A glutamate on one helix of the target sits amid a cluster of binder side chains, with a largely nonpolar stretch of leucines, alanines and valine nearby. The target is a DUF1311 domain-containing protein from Acinetobacter, and the binder is a nanobody, numbered sequentially rather than by an antibody scheme. No design here has been made or assayed; all structures and binding effects are predicted.

Target sequence: MKKIVLLGICLASSLTFAAGQDTDACNELADLAAAVMQQRQDGVPLETQERIALEFEDESKALYEEIVQASYEQPIYRTDLVKQQSVEKIRKQYFELCMAAEKVH

Starting nanobody: QVQLVESGGGSVQAGGSLRLSCVASGDISSIRLMGWFRQAPGKEREGVAALRTVSRVTYYADSVKGRFTVSLDNAKNTVYLQMNSLKPEDTALYYCAAVAERLTSGGESVLSDYWGQGTQVTVSA

Structure prediction before any mutation:
Amino acid sequence: MKKIVLLGICLASSLTFAAGQDTDACNELADLAAAVMQQRQDGVPLETQERIALEFEDESKALYEEIVQASYEQPIYRTDLVKQQSVEKIRKQYFELCMAAEKVH
Amino acid sequence: QVQLVESGGGSVQAGGSLRLSCVASGDISSIRLMGWFRQAPGKEREGVAALRTVSRVTYYADSVKGRFTVSLDNAKNTVYLQMNSLKPEDTALYYCAAVAERLTSGGESVLSDYWGQGTQVTVSA
């Protein structure tokens, strides 16, 4: 519980800092997506994510809410192996999507 | 599979405006990012503007910020590029592009790129 709250706060700051950067920013966004999926797999209720989303503004909030939606559409898996696979999958997806968007810059 | 069809290109004088349209068809629910690229003769293709389809977050090349606006009409599956204050250096073939999720035969989810055939924009001095 303490780690989850601290991680969310730290990643929220990283997400704000990560906007508009290149590969480092996309790694930070991917790490945020992984953290949110890990929290989903750990049974963190959606209401907690809704409160965390209030700490963000504008585009950062919209992007956080997108990540929460993507993560919470997935079930909580039964085994640690499949839980970890789901975290790695969303991390990869968000990194690749971020890198595609950065090609516009 | 996703198909993209651009329209709205043409010739205008500097300072003019054009609106490009790109209609998406096929597996449109899988599309995560839509946008516009351009290529002038003898130059590499470059990004112009893009939009995330879920969050609606937008991205712009520095050279077009404040002049171009990307938007999405979800009901029509159409992305637009409103181009204002056009300059001769905006002359290019403009391509619509999409990034979509596709499930492989092995069950892995991957991102794939889709491209339109392009629409010409010519801006005269």

That glutamate is the target's Glu66, and the binder meets it with CDR1 and CDR2. Every replacement is made in the binder and compared with the current lead, which at first is the starting design.

## Trial 1: position 55

S55Y replaces a CDR2 serine that lies against the target's Ala62 and Glu66 and hydrogen-bonds to Glu66. The binder bearing S55Y is predicted to engage the target far less tightly than the current lead does. No reliable pose emerges. The ring is probably too bulky for a spot so near the helix.

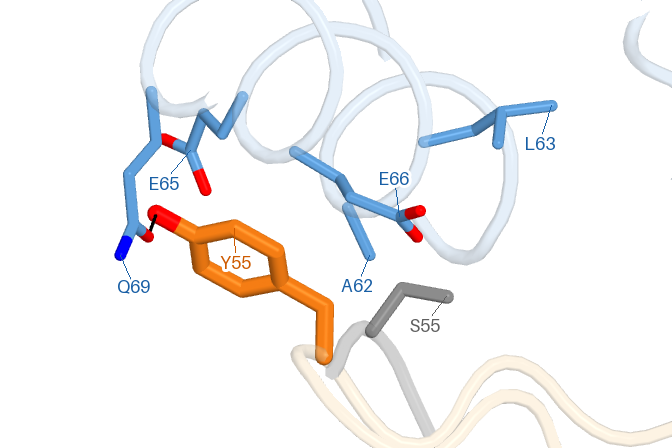
S55Y near the target's Ala62 and Glu66, with the old side chain gray, the new one orange and target residues blue. Here and below, any dashes link polar atoms that lie close in one sampled model; only those that persist from model to model count as bonds in the text.

## Trial 2: positions 52 and 58

R52N and T58F both fall in CDR2. Arg52 forms a salt bridge with the target's Glu66 and rests on Leu63 and Leu97, while Thr58 only grazes Glu59. The predicted interaction suffers severely, and the variant has no dependable placement. Short, neutral asparagine cannot make the salt bridge, though T58F may share the blame.

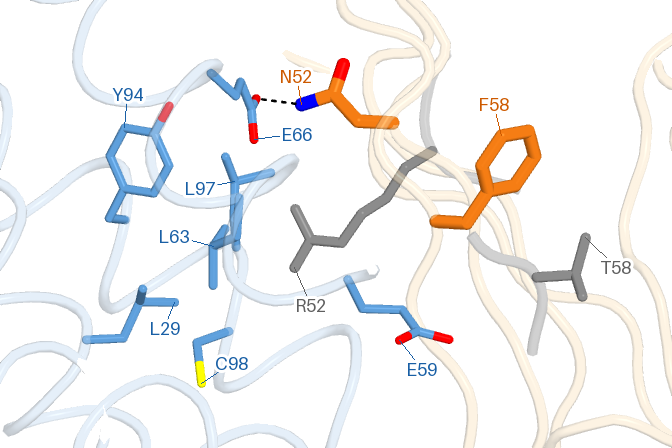
R52N and T58F with the target's Glu59, Leu63, Glu66 and Leu97.

## Trial 3: position 109

S109L alters a CDR3 serine that just brushes the target's Lys89 and Gln93. Swapped into the current lead, it impairs predicted binding. Leucine does pack against Lys89, so the contacts leave the loss unexplained; a greasy side chain may be unsuited to this polar edge.

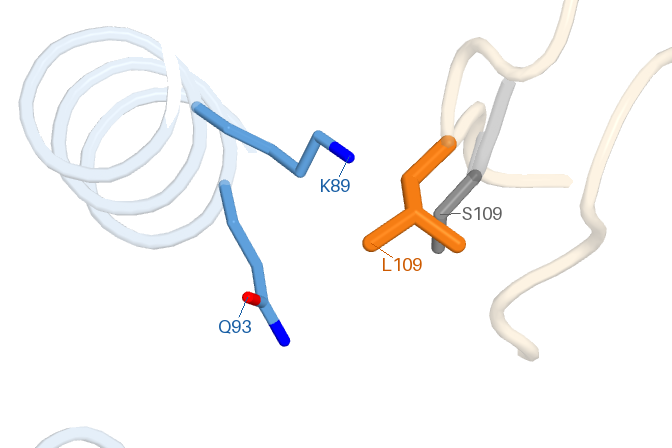
S109L beside the target's Lys89 and Gln93.

## Trial 4: positions 58, 59 and 111

T58H, Y59I and L111N arrive together. In CDR2, Thr58 skims the target's Glu59 and Tyr59 lies on Ala101 and Val104; in CDR3, Leu111 covers Glu96 and Leu97. This binder is expected to hold the target much less tightly than the current lead does. Its pose is uncertain. Shortening two packing residues, and making one polar, could uncover nonpolar surface, but no single edit can be blamed.

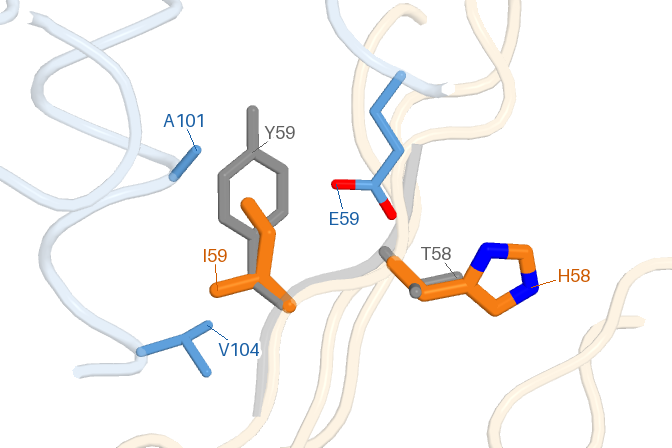
Y59I and T58H laid onto the earlier pose, with the target's Glu59, Ala101 and Val104.

## Trial 5: positions 32, 33 and 111

R32D and L33V change CDR1, and L111Y changes CDR3. Arg32 pairs with the target's Glu66, hydrogen-bonds to Tyr94 and leans on Leu97. Leu33 touches Ala100 and Ala101, and Leu111 touches Glu96 and Leu97. The modelled interaction suffers greatly, with no convincing pose. Aspartate would put like charges together at Glu66, a plausible cause that is not tested alone.

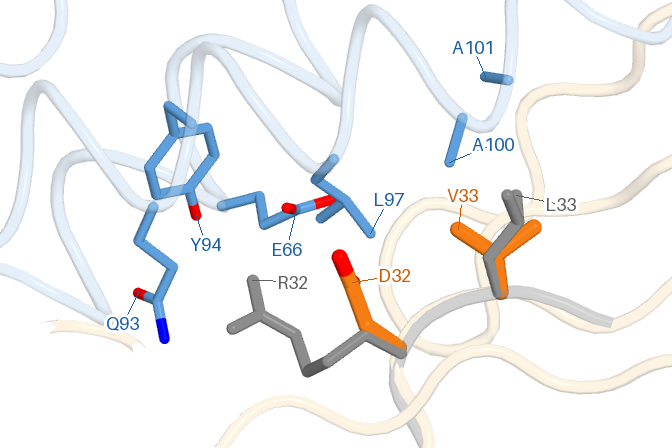
R32D and L33V laid onto the earlier pose, with the target's Glu66, Tyr94, Leu97, Ala100 and Ala101.

## Trial 6: positions 50 and 108

A50V enlarges a CDR2 alanine that contacts the target's Val104, and E108Y removes a CDR3 salt bridge to Lys92. Together they weaken predicted binding. Val50 reaches the target's Ala101 as well as Val104, but Tyr108 finds no lasting partner. The binder's Arg32 also loses its bonds to Glu66 and Tyr94, and its Arg52 leaves Leu97. The lost polar contacts may outweigh the added packing.

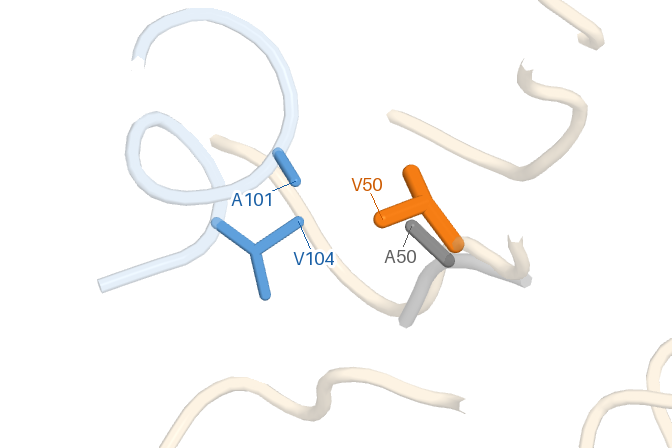
A50V facing the target's Ala101 and Val104.

## Trial 7: positions 52, 54 and 57

R52F, V54I and V57R rework CDR2. Arg52 bridges to the target's Glu66 and contacts Leu63 and Leu97, Val54 rests on Glu66, and Val57 on Glu59. The binder bearing all three is predicted to engage the target far more weakly than the current lead does. It settles into no clear pose. Losing the salt bridge while enlarging two nearby residues may be more than this loop can absorb.

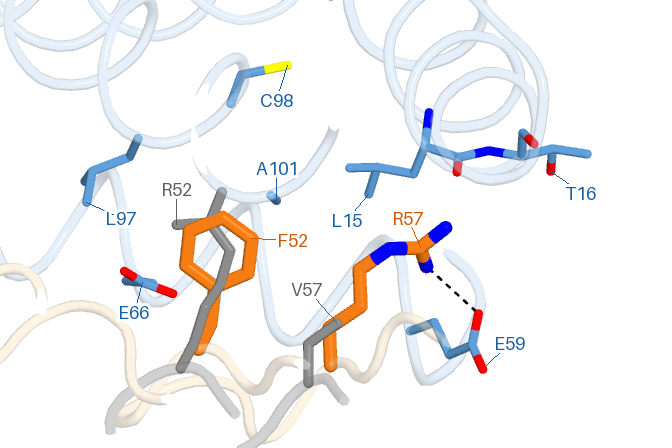
R52F and V57R with the target's Glu59, Glu66, Leu97 and Ala101.

## Trial 8: position 55

S55E puts an acid in place of the serine that hydrogen-bonds to the target's Glu66 and touches Ala62. The computed interaction suffers heavily, leaving no trustworthy pose. Repulsion from Glu66 is possible, but neutral tyrosine also fares badly here, so size may be the shared problem.

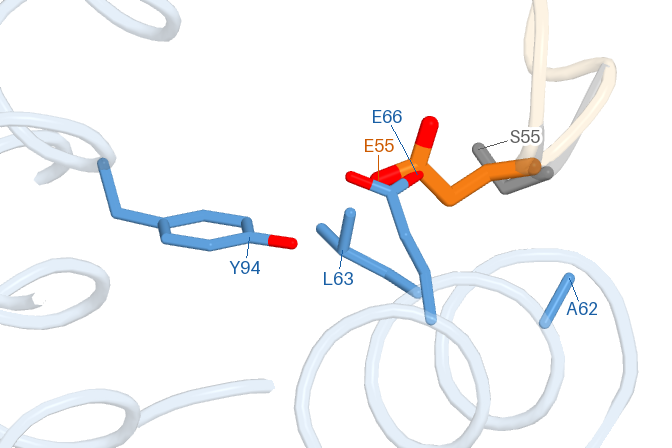
S55E laid onto the earlier pose, near the target's Ala62 and Glu66.

## Trial 9: positions 55, 57 and 109

S55M, V57I and S109E are combined. Ser55 sits against the target's Ala62 and Glu66, Val57 against Glu59, and Ser109 lightly against Lys89 and Gln93. In the current lead, these replacements sharply impair predicted binding. No firm pose results. Given the earlier single replacements at position 55, methionine is the likeliest culprit, and little can be learned about the other two.

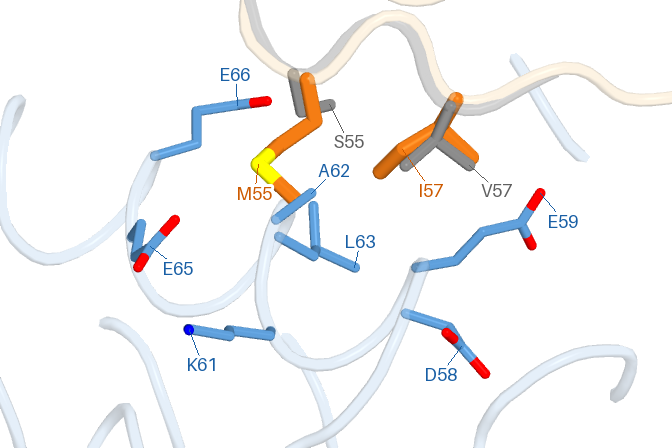
S55M and V57I laid onto the earlier pose, with the target's Glu59, Ala62 and Glu66.

## Trial 10: position 59

Y59R exchanges the CDR2 tyrosine lying on the target's Ala101 and Val104. The binder bearing Y59R is predicted to engage the target more tightly, and it becomes the current lead.

Arg59 keeps that packing, hydrogen-bonds to the backbone of both residues, and adds packing and a salt bridge with the target's Glu102. Elsewhere, the binder's Arg32 gains a hydrogen bond to Gln93, while its Arg52 leaves Leu97. A helix ends here, and such ends expose backbone carbonyls, which probably suit a long, positive hydrogen-bond donor.

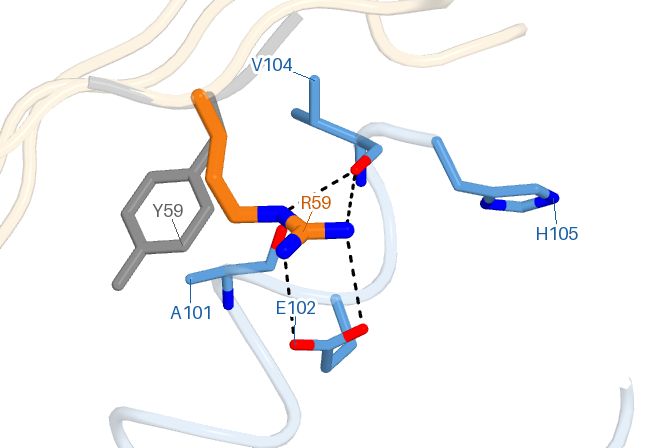
Y59R with the target's Ala101, Glu102 and Val104.

## Trial 11: positions 33 and 59

L33M changes the CDR1 leucine on the target's Ala100 and Ala101. R59K changes the arginine that pairs with Glu102 and bonds to the backbone of Ala101 and Val104. The predicted interaction benefits, and both replacements enter the current lead.

Met33 packs on the target's Leu97 and Ala101. Lys59 lies on Ala101 and Val104 and retains the Val104 backbone bond, without the salt bridge. That bridge therefore seems dispensable. Flexible methionine may fit the nonpolar patch better, though the credit cannot be divided.

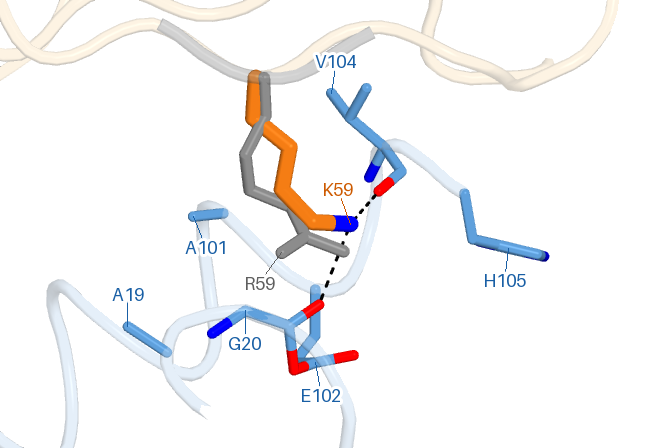
R59K with the target's Ala101, Glu102 and Val104.

## Trial 12: position 99

V99I lengthens a CDR3 valine in marginal contact with the target's Leu97 and Ala100. Swapped into the current lead, it leaves predicted binding about the same and is not kept. Isoleucine touches the same residues just as faintly, so the extra carbon apparently buries little.

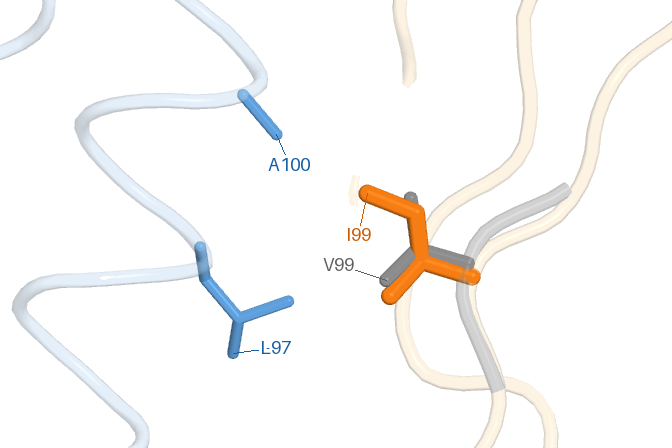
V99I near the target's Leu97 and Ala100.

## Trial 13: positions 32, 55 and 101

R32K, S55W and E101Y span all three CDRs. Arg32 contacts the target's Glu66, Gln93, Tyr94 and Leu97, Ser55 bonds to Glu66, and the binder's Glu101 bonds to Gln93. This variant is expected to bind far less tightly than the current lead does. It cannot be placed with confidence. Tryptophan probably crowds position 55, which obscures the effects of the other replacements.

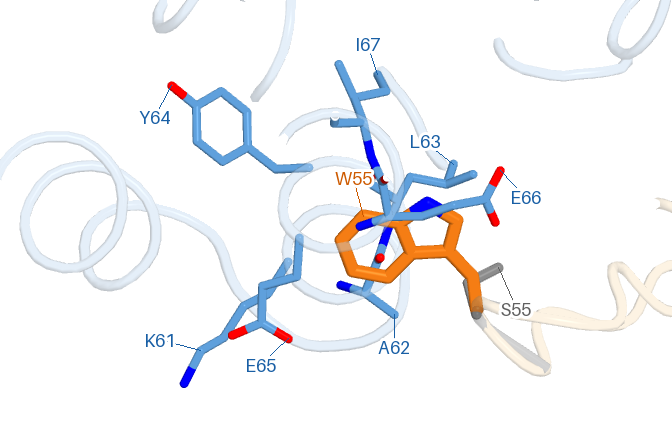
S55W laid onto the earlier pose, beside the target's Ala62, Glu65 and Glu66.

## Trial 14: position 55

S55T adds only a methyl group to the serine facing the target's Ala62 and Glu66. The modelled interaction suffers badly, and no reliable pose is found. Threonine retains a hydroxyl, so hydrogen-bonding ability alone is evidently not enough. The likely constraint is space, or a loop shape that serine permits.

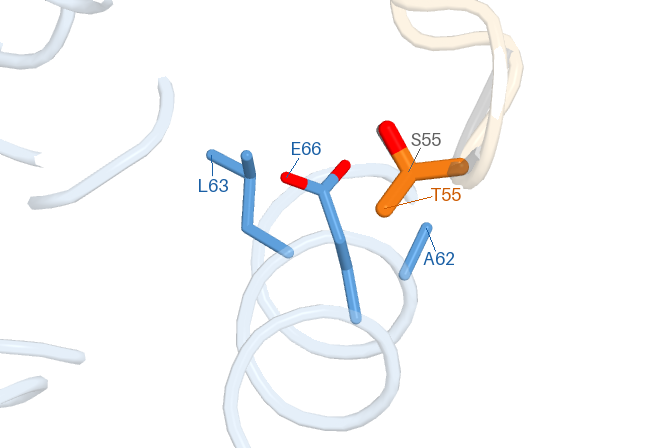
S55T laid onto the earlier pose, with the target's Ala62, Leu63 and Glu66.

## Trial 15: positions 54, 59 and 111

V54I, K59Y and L111F each add bulk. Val54 touches the target's Glu66, Lys59 lies on Ala101 and Val104 and bonds to the Val104 backbone, and Leu111 covers Gln93, Glu96 and Leu97. Placed in the current lead, they greatly impair predicted binding.

Ile54 and Phe111 keep the old partners, but Tyr59 packs on the target's Ala19 and Ala101 with no backbone bond. The binder also loses Arg52's salt bridge to Glu66, Arg32's bond to Gln93 and Met33's contact with Leu97. The added bulk may shift the whole interface.

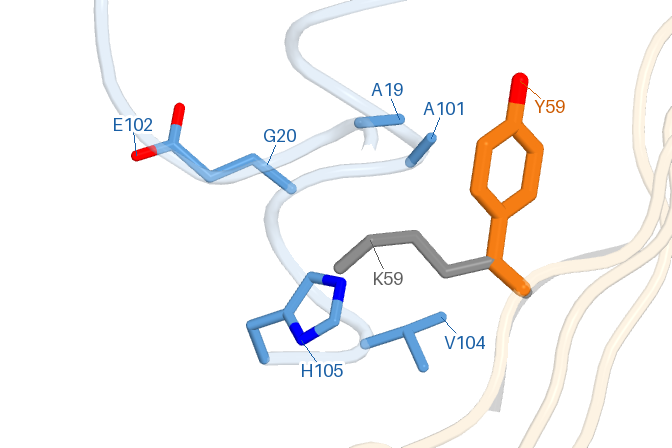
K59Y with the target's Ala19, Ala101 and Val104.

## Trial 16: positions 52 and 109

R52F removes the arginine that rests on the target's Leu63 and pairs with Glu66, while S109P replaces a serine grazing Lys89. The binder bearing both is predicted to engage the target less tightly than the current lead does. Phe52 packs on the target's Ala101 instead, and Pro109 on Lys89. These contacts probably fail to repay the lost salt bridge, although proline may also strain CDR3.

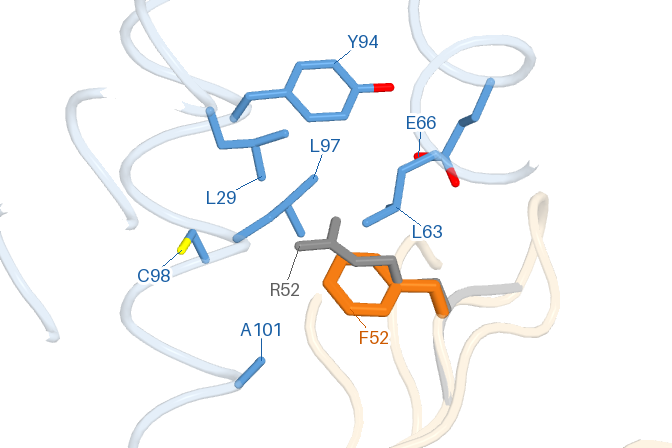
R52F with the target's Leu63, Glu66 and Ala101.

## Trial 17: positions 50, 57 and 99

A50V, V57I and V99I enlarge small nonpolar residues. Ala50 now only brushes the target's Val104, Val57 rests on Glu59, and Val99 skims Leu97 and Ala100. The predicted interaction benefits, and all three join the current lead.

Val50 packs on the target's Ala101 and Val104, Ile57 spans Glu59, Ala62 and Leu63, and Ile99 settles on Leu97. The binder's Met33 gives up Ala101, and its Glu101 loses the bond to Gln93. Modest growth seems to fill gaps along both helices. V99I alone is about neutral, which points toward the CDR2 pair or the combination.

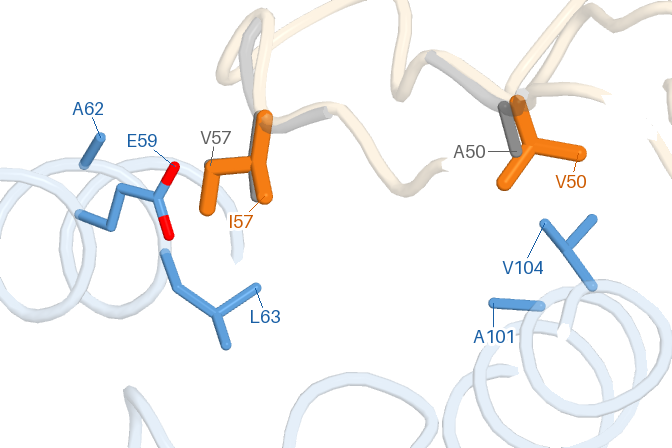
V57I and A50V with the target's Glu59, Ala62, Leu63, Ala101 and Val104.

## Trial 18: positions 57, 59 and 99

I57M, K59Y and I99L are made together. Ile57 covers the target's Glu59, Ala62 and Leu63, Lys59 packs on Val104 and bonds to the backbone of Gly20 and Val104, and Ile99 contacts Leu97. Swapped into the current lead, they severely impair predicted binding.

Met57 misses the target's Ala62, Tyr59 keeps only packing on Ala101, and Leu99 scarcely reaches Leu97 and Ala100. The binder's Val50 leaves Ala101, though its Glu101 regains Gln93. Looser packing and the missing backbone bonds probably both contribute.

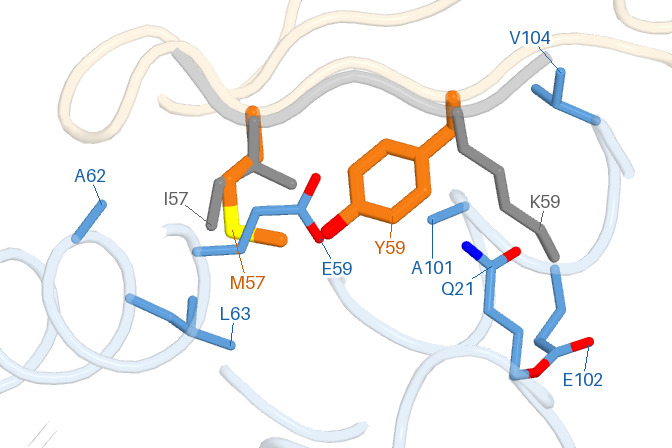
K59Y and I57M with the target's Glu59, Leu63, Ala101 and Val104.

## The final design and what the target favors

The best design comes from trial 17 and carries L33M, A50V, V57I, Y59K and V99I. It has a confidently modelled interface and is predicted to bind far better than the starting nanobody.

Final sequence: QVQLVESGGGSVQAGGSLRLSCVASGDISSIRMMGWFRQAPGKEREGVAVLRTVSRITKYADSVKGRFTVSLDNAKNTVYLQMNSLKPEDTALYYCAAIAERLTSGGESVLSDYWGQGTQVTVSA

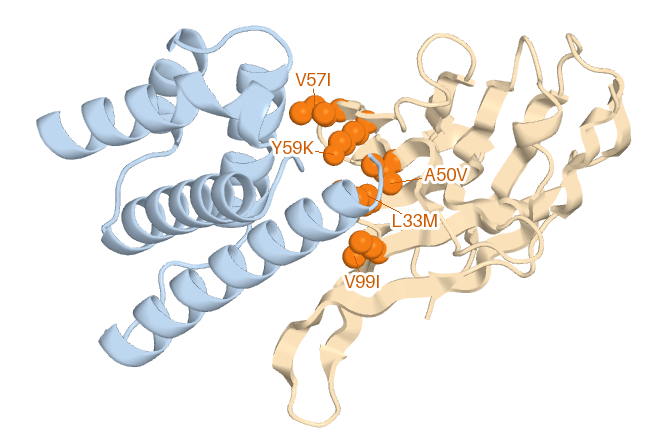
The final complex, with the target pale blue, the binder pale orange and the side chains that differ from the start as orange spheres.

The predictions favor surrounding the target's Glu66 with the binder's Arg32 and Arg52 for salt bridges, Val54 for packing and Ser55 for hydrogen bonds. The case for serine is clearest, since tyrosine, glutamate and even threonine each abolish a reliable pose unaided. The arginines are only ever replaced in combination, but every such variant fares worse.

At binder position 59, the predictions favor lysine or arginine, long and positive, reaching the target's backbone around Val104. For packing, they favor medium-sized nonpolar side chains: Met33, Ile99 and Leu111 on the target's Leu97, Val50 on Ala101 and Val104, and Ile57 on Glu59, Ala62 and Leu63. The framework's Phe37, never varied, rests on the target's Lys103.

They argue against anything larger than serine at binder position 55, acids facing the target's Glu66, a return to tyrosine at 59 and leucine at 109. No variant that introduces an aromatic ring improves predicted binding, although most also carry other replacements.